The binder, a nanobody, covers a surface built mostly from beta strands and the loops beside them, where hydrophobic patches lie among charged side chains. That surface belongs to a DUF2116 family Zn-ribbon domain-containing protein from Hymenobacteraceae. All structures and binding outcomes here are computed predictions, and none is measured experimentally.

Target sequence: METKGKHCGHCGEPLAGRADKKFCSDQCRARSGNQRKLQDRGERAMRDINLVLRRNRQILQRFSPEGKTTLRREALSLAGFDFRYLTHLYRTQKGNTYHFCYDYGYLLLPEEKVLIVNHQAYMER

Starting nanobody: QVQLVESGGGLVQAGGSLRLSCAASGFTESIDNIWWYRQAPGKEREWVAAIPATSPFPWYADSVKGRFTISRDNAKNTVYLQMNSLKPEDTAVYYCNVVHFNLAADVDEYWGQGTQVTVSA

Predicted structure:
């Protein structure tokens, strides 16, 4: 008899018995359930992080629609900007590090200031 | 050449007024914000006020709110700080500051040399 039929949903071993059987053991069933929980948590985390990043980008754009504005850092904090979340960094030859939320970013400056910038063509090199 | 020049400092009695100016020259583009800071002897430099080029809403430190008024003449690239009801605690060197972002030069920061304000009891 061929074993091409159904297979365990976790380990892949052939299954015998009822058509509705999905796992070869209680151990494989539990491991599959744990894997699904990890996947679901990962998808939720990505969605939640993206919401924060989108809000951060909107805050930067609102303060600096032309992409060239200096503010007090407190102004971003009061607007709800979350400094924990960014998409990428851009480091210049002067040693400045720009923190981006998609196509808007900021540079921390002395004296509690922040410079807001938008993406510039030279930053792709 | 880029320059920031403060003026208008002096000696005044408590309760008096002074008007400071910060004139910016040598910039090839409009500047966004001109900032006022001050530094008293033995203390760290502290922020006082700022005014954006594109908004009528200046910002003030709590210690000067209601007593100081910042204004801007964009045609002259000059910012004024009207200081009323002055207190001895306002005694400091007052500095203006500009952050300039240029695509080719990255960021540059400019400070004036400062103007002394002394408020006697």
């Amino acid at each position: 008899m061929e074993t091409k039929g159904k297979h365990c949903g976790h380990c892949g071993e052939p299954l015998a018995g009822r058509a509705d059987k999905k796992f070869c053991s209680d151990q494989c069933r539990a491991r599959s359930g744990n894997q699904r929980k990890l996947q679901d948590r990962g998808e939720r985390a990505m969605r939640d992080i993206n919401l924060v990043l989108r809000r951060n980008r909107q805050i930067l754009q609102r303060f600096s629609p032309e992409g060239k504005t200096t503010l007090r850092r407190e102004a971003l904090s009061l607007a709800g900007f979350d400094f924990r979340y960014l998409t990428h960094l851009y480091r210049t030859q002067k040693g400045n590090t720009y923190h981006f939320c998609y196509d808007y970013g900021y540079l921390l400056l002395p004296e509690e200031k922040v410079l807001i910038v938008n993406h510039q063509a030279y930053m792709e090199r | 050449q880029v320059q920031l020049v403060e003026s208008g400092g002096g000696l005044v009695q408590a309760g008096g007024s002074l008007r400071l100016s910060c004139a910016a020259s040598g910039f090839t583009e409009s500047i966004d914000n001109i900032w006022w800071y001050r530094q008293a002897p033995g203390k760290e430099r502290e922020w006082v006020a700022a005014i954006p080029a594109t908004s009528p809403f200046p910002w003030y430190a709590d210690s000067v709110k209601g007593r100081f008024t910042i204004s801007r003449d964009n045609a002259k690239n000059t910012v004024y700080l009207q200081m009323n009801s002055l207190k001895p605690e306002d005694t400091a060197v007052y500095y203006c500051n500009v952050v300039h972002f240029n695509l080719a030069a990255d960021v540059d920061e400019y400070w004036g040399q400062g103007t002394q304000v002394t408020v006697s009891a």

Numbering runs sequentially along each chain, not by an antibody scheme. Substitutions are always in the binder, and each mutant is built on and compared with the incumbent, the best design so far.

## Mutant 1: D32->N and A105->L

In CDR1, D32 rests against target T69, while A105 in CDR3 makes a backbone hydrogen bond to target K94. The pair is predicted to be helpful and becomes the incumbent.

N32 has no lasting contact. L105 lies against target Y98 and V117, and its backbone now bonds to Y98. Leucine plausibly fills a hydrophobic patch that alanine cannot reach, though the two substitutions share the credit.

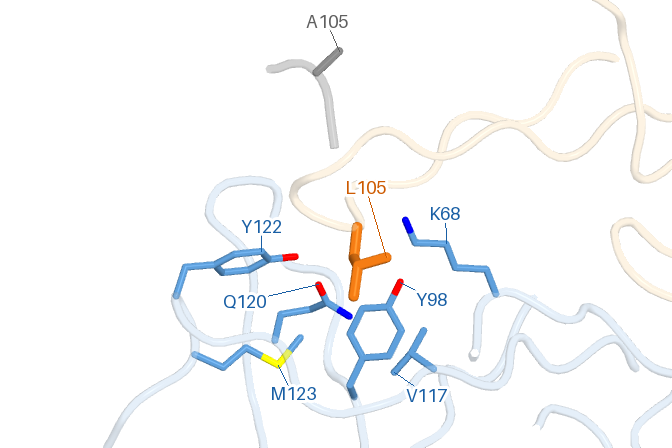
A105->L near target Y98, V117 and Y122, with the old binder overlaid on the new pose, the old side chain gray, the new one orange and target residues blue. These views use one predicted model apiece and draw its polar contacts as dashes; the text counts only contacts that most of the models share.

## Mutant 2: L105->F and D108->L

Both sites are in CDR3, where L105 sits on target Y98 and V117 and D108 forms a salt bridge with target K94. This mutant is predicted to bind far more weakly.

F105 keeps leucine's contacts and adds target Q120, Y122 and M123, while L108 finds no partner. The ring may fit poorly despite touching more, or replacing a charge with an unburied hydrophobic group may be costly.

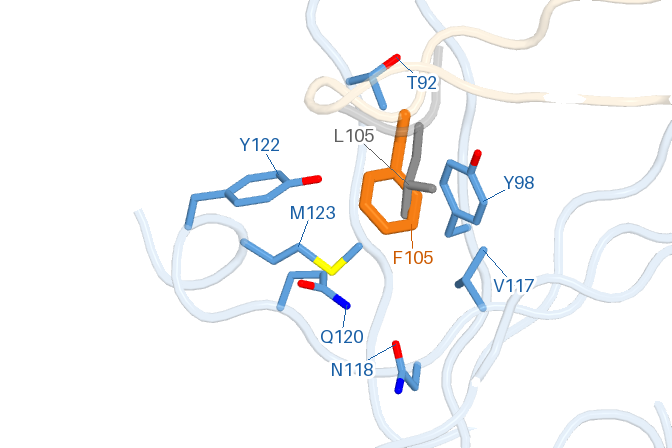
L105->F beside target Y98, V117, Q120, Y122 and M123.

## Mutant 3: A104->E and D106->Q

A104 in CDR3 only grazes target T92 and Y122. Nearby, D106 hydrogen-bonds to target T92 and the K94 backbone, and leans on K94. Together these substitutions are expected to reduce affinity sharply.

Q106 preserves those bonds and E104 makes only glancing contact, so the local contacts explain little. Moving the negative charge along the loop may shift the pose, since binder Y37 loses its bond to the target E111 backbone.

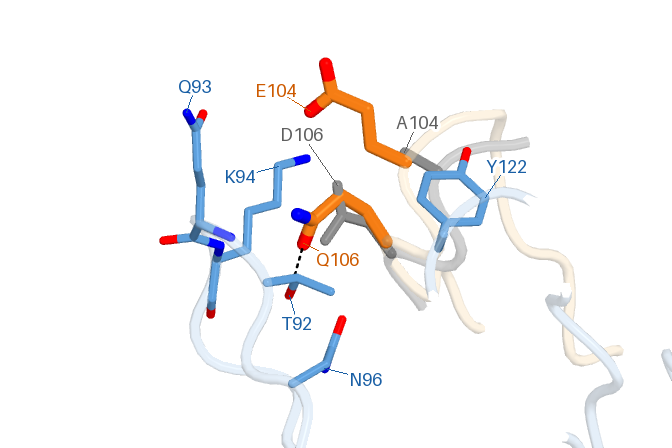
D106->Q and A104->E near target T92, Q93, K94 and Y122.

## Mutant 4: A53->D and L103->Q

A53 in CDR2 has no consistent contact, and L103 in CDR3 bonds through its backbone to target Y122. The change is predicted to be harmless but brings no gain, so the incumbent stays.

D53 merely brushes target K68, T69 and T70. Q103 keeps the backbone bond, which probably explains the tolerance, as that bond needs no particular side chain.

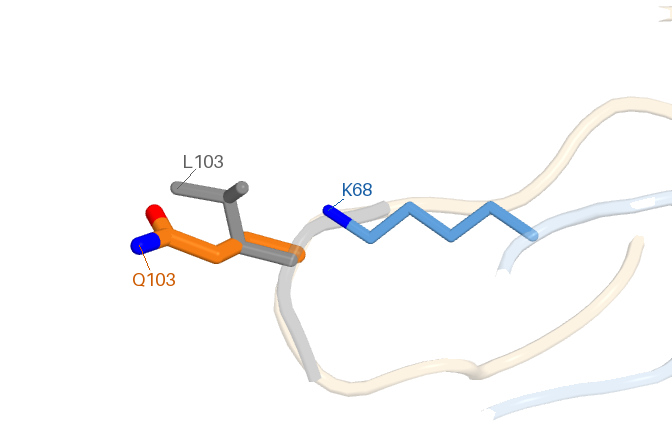
L103->Q shown with target K68.

## Mutant 5: F101->V and D106->E

F101 in CDR3 lies against target K68 and L115, and D106 holds target T92 and K94. The mutant is predicted to bind more tightly and takes over as the incumbent.

V101 keeps both partners with less bulk. E106 retains aspartate's bonds and adds target N96 and the Q93 backbone, and binder N33 gains bonds to the target backbone at K68 and T70. Glutamate's extra reach and a closer fit around valine could each contribute. The salt bridge from binder D108 to target K94 disappears, so it seems dispensable here.

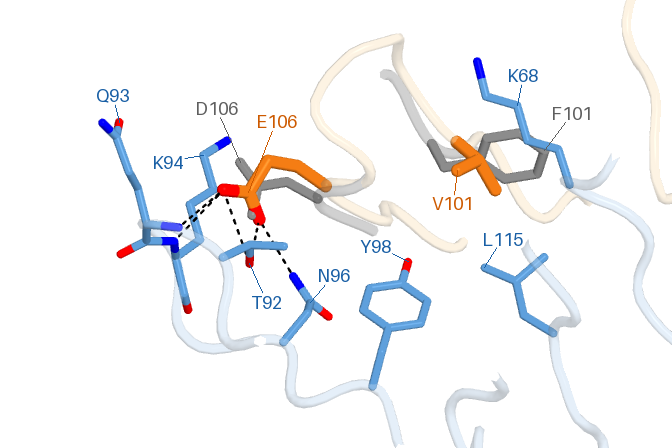
D106->E and F101->V among target K68, T92, Q93, K94, N96 and L115.

## Mutant 6: A53->F and E106->G

In the incumbent, A53 touches target T69, and E106 hydrogen-bonds across the target loop from T92 to N96. The combination is predicted to be harmful.

F53 contacts target K68 as well as T69, but G106 hardly reaches anything, and binder L105 loses its hold on target Y98. Glycine probably loosens CDR3 by removing side-chain contacts and adding flexibility, though F53 may share the blame.

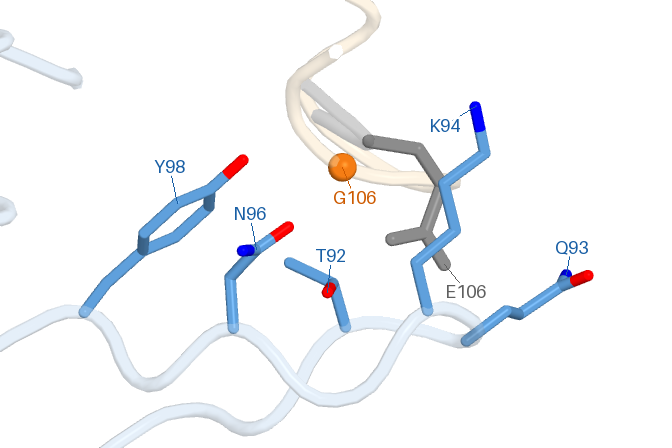
E106->G near target T92, Q93, K94, N96 and Y98.

## Mutant 7: N97->T and E109->D

These CDR3 residues both engage target K113, N97 by a hydrogen bond and E109 by a salt bridge. Weaker binding is predicted.

D109 keeps the salt bridge, but T97 scarcely meets the lysine, and binder V99 also loses contact with it. Threonine is probably too short to replace asparagine's amide.

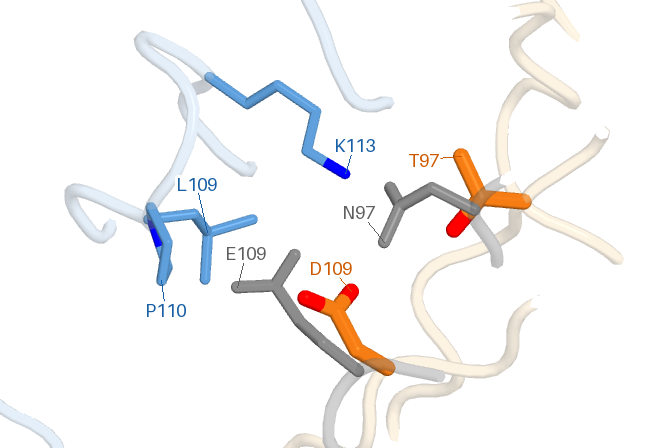
E109->D and N97->T around target L109, P110 and K113.

## Mutant 8: W35->Y and E106->Y

W35 in CDR1 spans target T70, L71, R72 and K113 and hydrogen-bonds to T70. E106 supplies the polar bonds to the target's K94 loop. The pair is expected to reduce affinity severely.

Y35 still bonds to target T70 and reaches the L71 backbone, but no longer covers R72. Y106 rests on target T92 and K94 without hydrogen bonds. The smaller ring at 35 is a plausible cause, but the two losses cannot be separated.

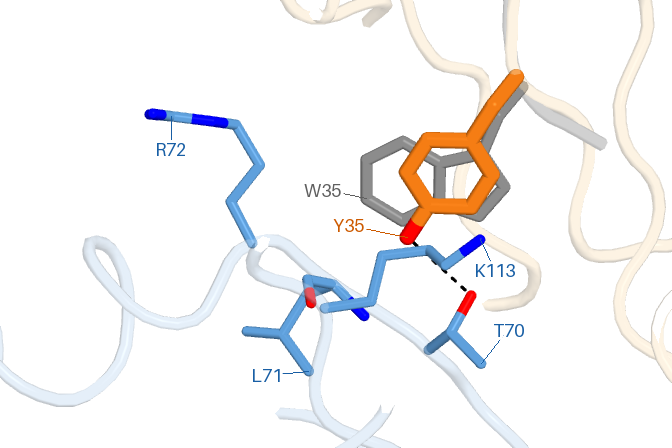
W35->Y against target T70, L71, R72 and K113.

## Mutant 9: W35->F and A104->G

W35 provides its broad ring and its bond to target T70, whereas A104 only skims target T92 and Y122. This mutant is predicted to bind more weakly.

F35 touches all of tryptophan's partners but cannot make the hydrogen bond, and G104 stays at the margin. Since tyrosine keeps the bond and phenylalanine keeps the coverage, tryptophan's advantage may be that it offers both. Added flexibility from glycine could also matter.

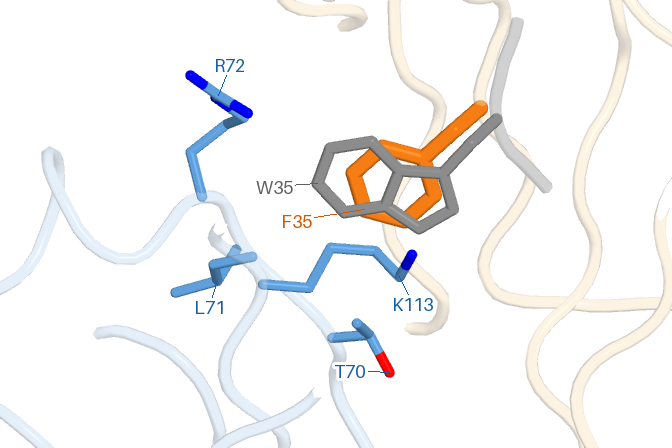
W35->F beside target T70, L71, R72 and K113.

## Mutant 10: N102->D and E109->K

N102 in CDR3 is in faint contact with target K68, and E109 pairs with target K113. These substitutions are predicted to be very harmful.

D102 has no stable partner, and K109 only brushes target P110. Binder framework residues Y37 and R45 also lose their polar links to target E111. Charge reversal beside target K113 is an obvious suspect, though D102 may contribute.

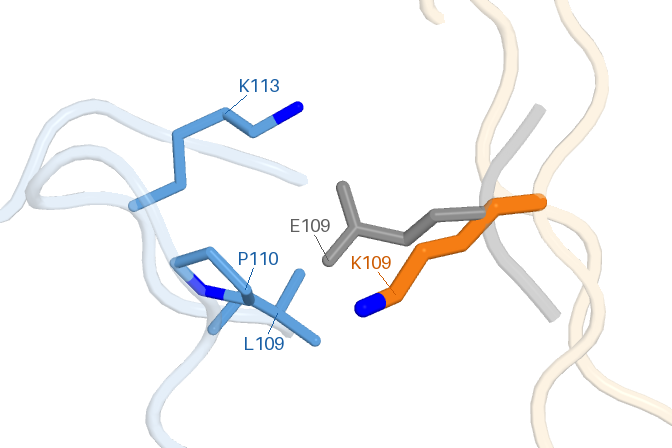
E109->K near target L109, P110 and K113.

## Mutant 11: N97->T and N102->T

N97 hydrogen-bonds to target K113, while N102 lies just within reach of target K68. Affinity is expected to fall.

T102 is as peripheral as the asparagine, but T97 has no lasting contact, and binder V99 again comes off target K113. Both mutants carrying N97->T fare worse, which suggests that the amide helps hold this lysine in place.

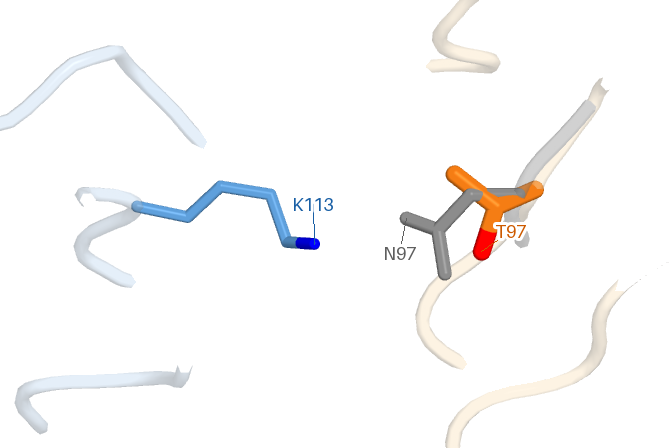
N97->T shown with target K113.

## Mutant 12: P52->H and V107->L

P52 in CDR2 lightly touches target T69 and T70, and binder V107 in CDR3 sits against target L107. The prediction is for weaker binding.

H52 contacts both threonines and bonds to the T70 backbone, while the new leucine reaches target L109 as well. These gains do not explain the outcome. Extra bulk may displace neighbors, as binder V99 loses target K113.

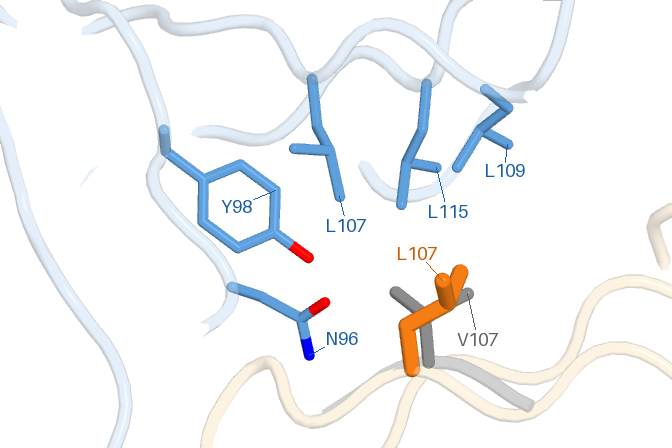
V107->L near target Y98, L107, L109 and L115.

## Mutant 13: P52->T and E106->W

P52 sits at the edge of target T69 and T70, and E106 bonds to target T92, N96 and the backbone between them. Predicted binding is about the same, and the incumbent stays.

T52 remains marginal. W106 lies on target T92 and K94 without glutamate's hydrogen bonds, while the backbone of binder V107 regains a bond to target N96. The large ring may compensate through surface contact, so glutamate's bonds appear replaceable.

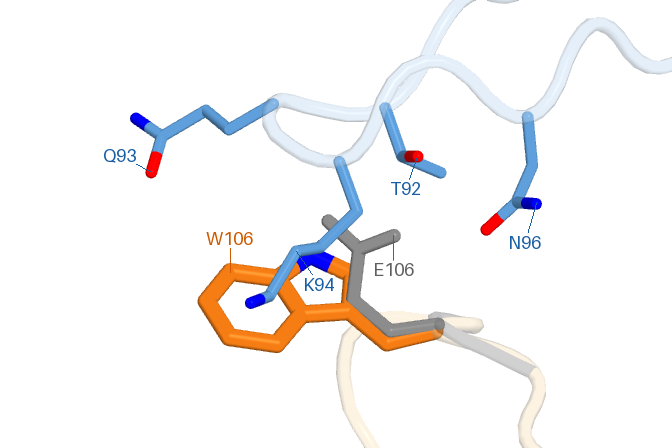
E106->W beside target T92, Q93, K94 and N96.

## Mutant 14: V101->I and V107->T

V101 contacts target K68 and L115, and binder V107 contacts target L107. This pair is predicted to be harmful.

I101 keeps the same partners. T107 trades the hydrophobic contact for a hydrogen bond to target N96, probably a poor exchange beside a leucine patch. Isoleucine's extra bulk could also play a part.

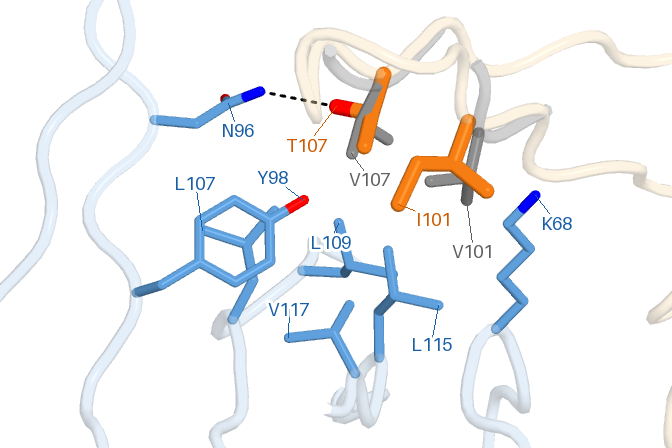
V107->T and V101->I among target K68, N96, L107 and L115.

## Mutant 15: W35->Q and N102->D

W35 covers target T70 through R72 along with K113, and N102 grazes target K68. A large drop in affinity is expected.

Q35 makes only slight contact with target T70 and K113, D102 has no partner, and binder Y37 loses its bond to the target E111 backbone. Losing the aromatic surface is the likely cause, but both mutants containing N102->D fare very badly, so that substitution is also suspect.

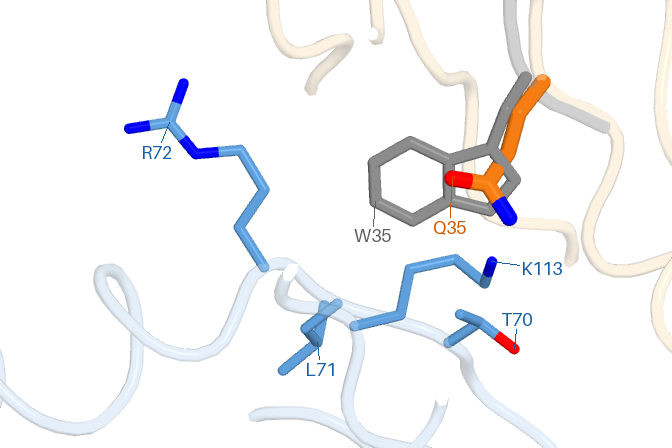
W35->Q near target T70, L71, R72 and K113.

## What this target wants

The best design is mutant 5, carrying D32->N, F101->V, A105->L and D106->E. It is predicted to bind far more tightly than the start, with a confidently modelled interface.

Final nanobody: QVQLVESGGGLVQAGGSLRLSCAASGFTESINNIWWYRQAPGKEREWVAAIPATSPFPWYADSVKGRFTISRDNAKNTVYLQMNSLKPEDTAVYYCNVVHVNLALEVDEYWGQGTQVTVSA

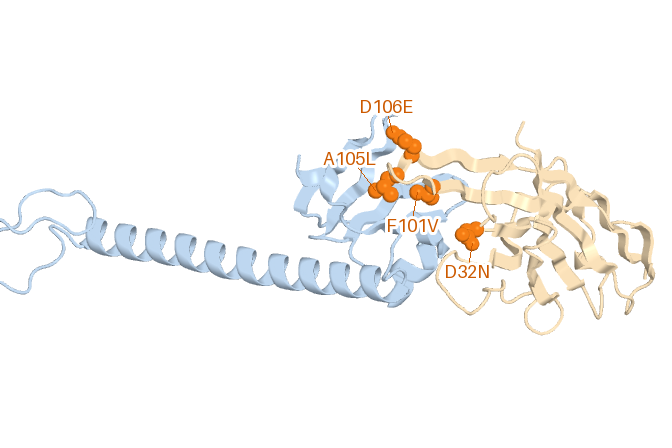
The final complex, with the target pale blue, the binder pale orange and side chains that differ from the start as orange spheres.

Because substitutions come in pairs, preferences at single positions are inferences. The predictions favor tryptophan at binder position 35, covering the target's T70 to R72 strand and bonding to T70. They also favor an amide at binder 97 and an acid at 109 to hold target K113, with binder Y37 and R45 engaging target E111.

In the binder's CDR3, modest aliphatic side chains do best: valine at 101 against target L115, leucine at 105 on target Y98 and V117, and valine at 107 on target L107. Binder position 106 favors glutamate reaching the target's K94 loop, although tryptophan is tolerated alongside P52->T. Position 103 works through its backbone and accepts glutamine.

The predictions argue against replacing binder W35 or N97, reversing the charge at 109, and putting glycine at 106 or a polar group at 107. Acids at 102 or 104 deserve caution, as does extra bulk at 105 or 107, where added contacts come with weaker predicted binding.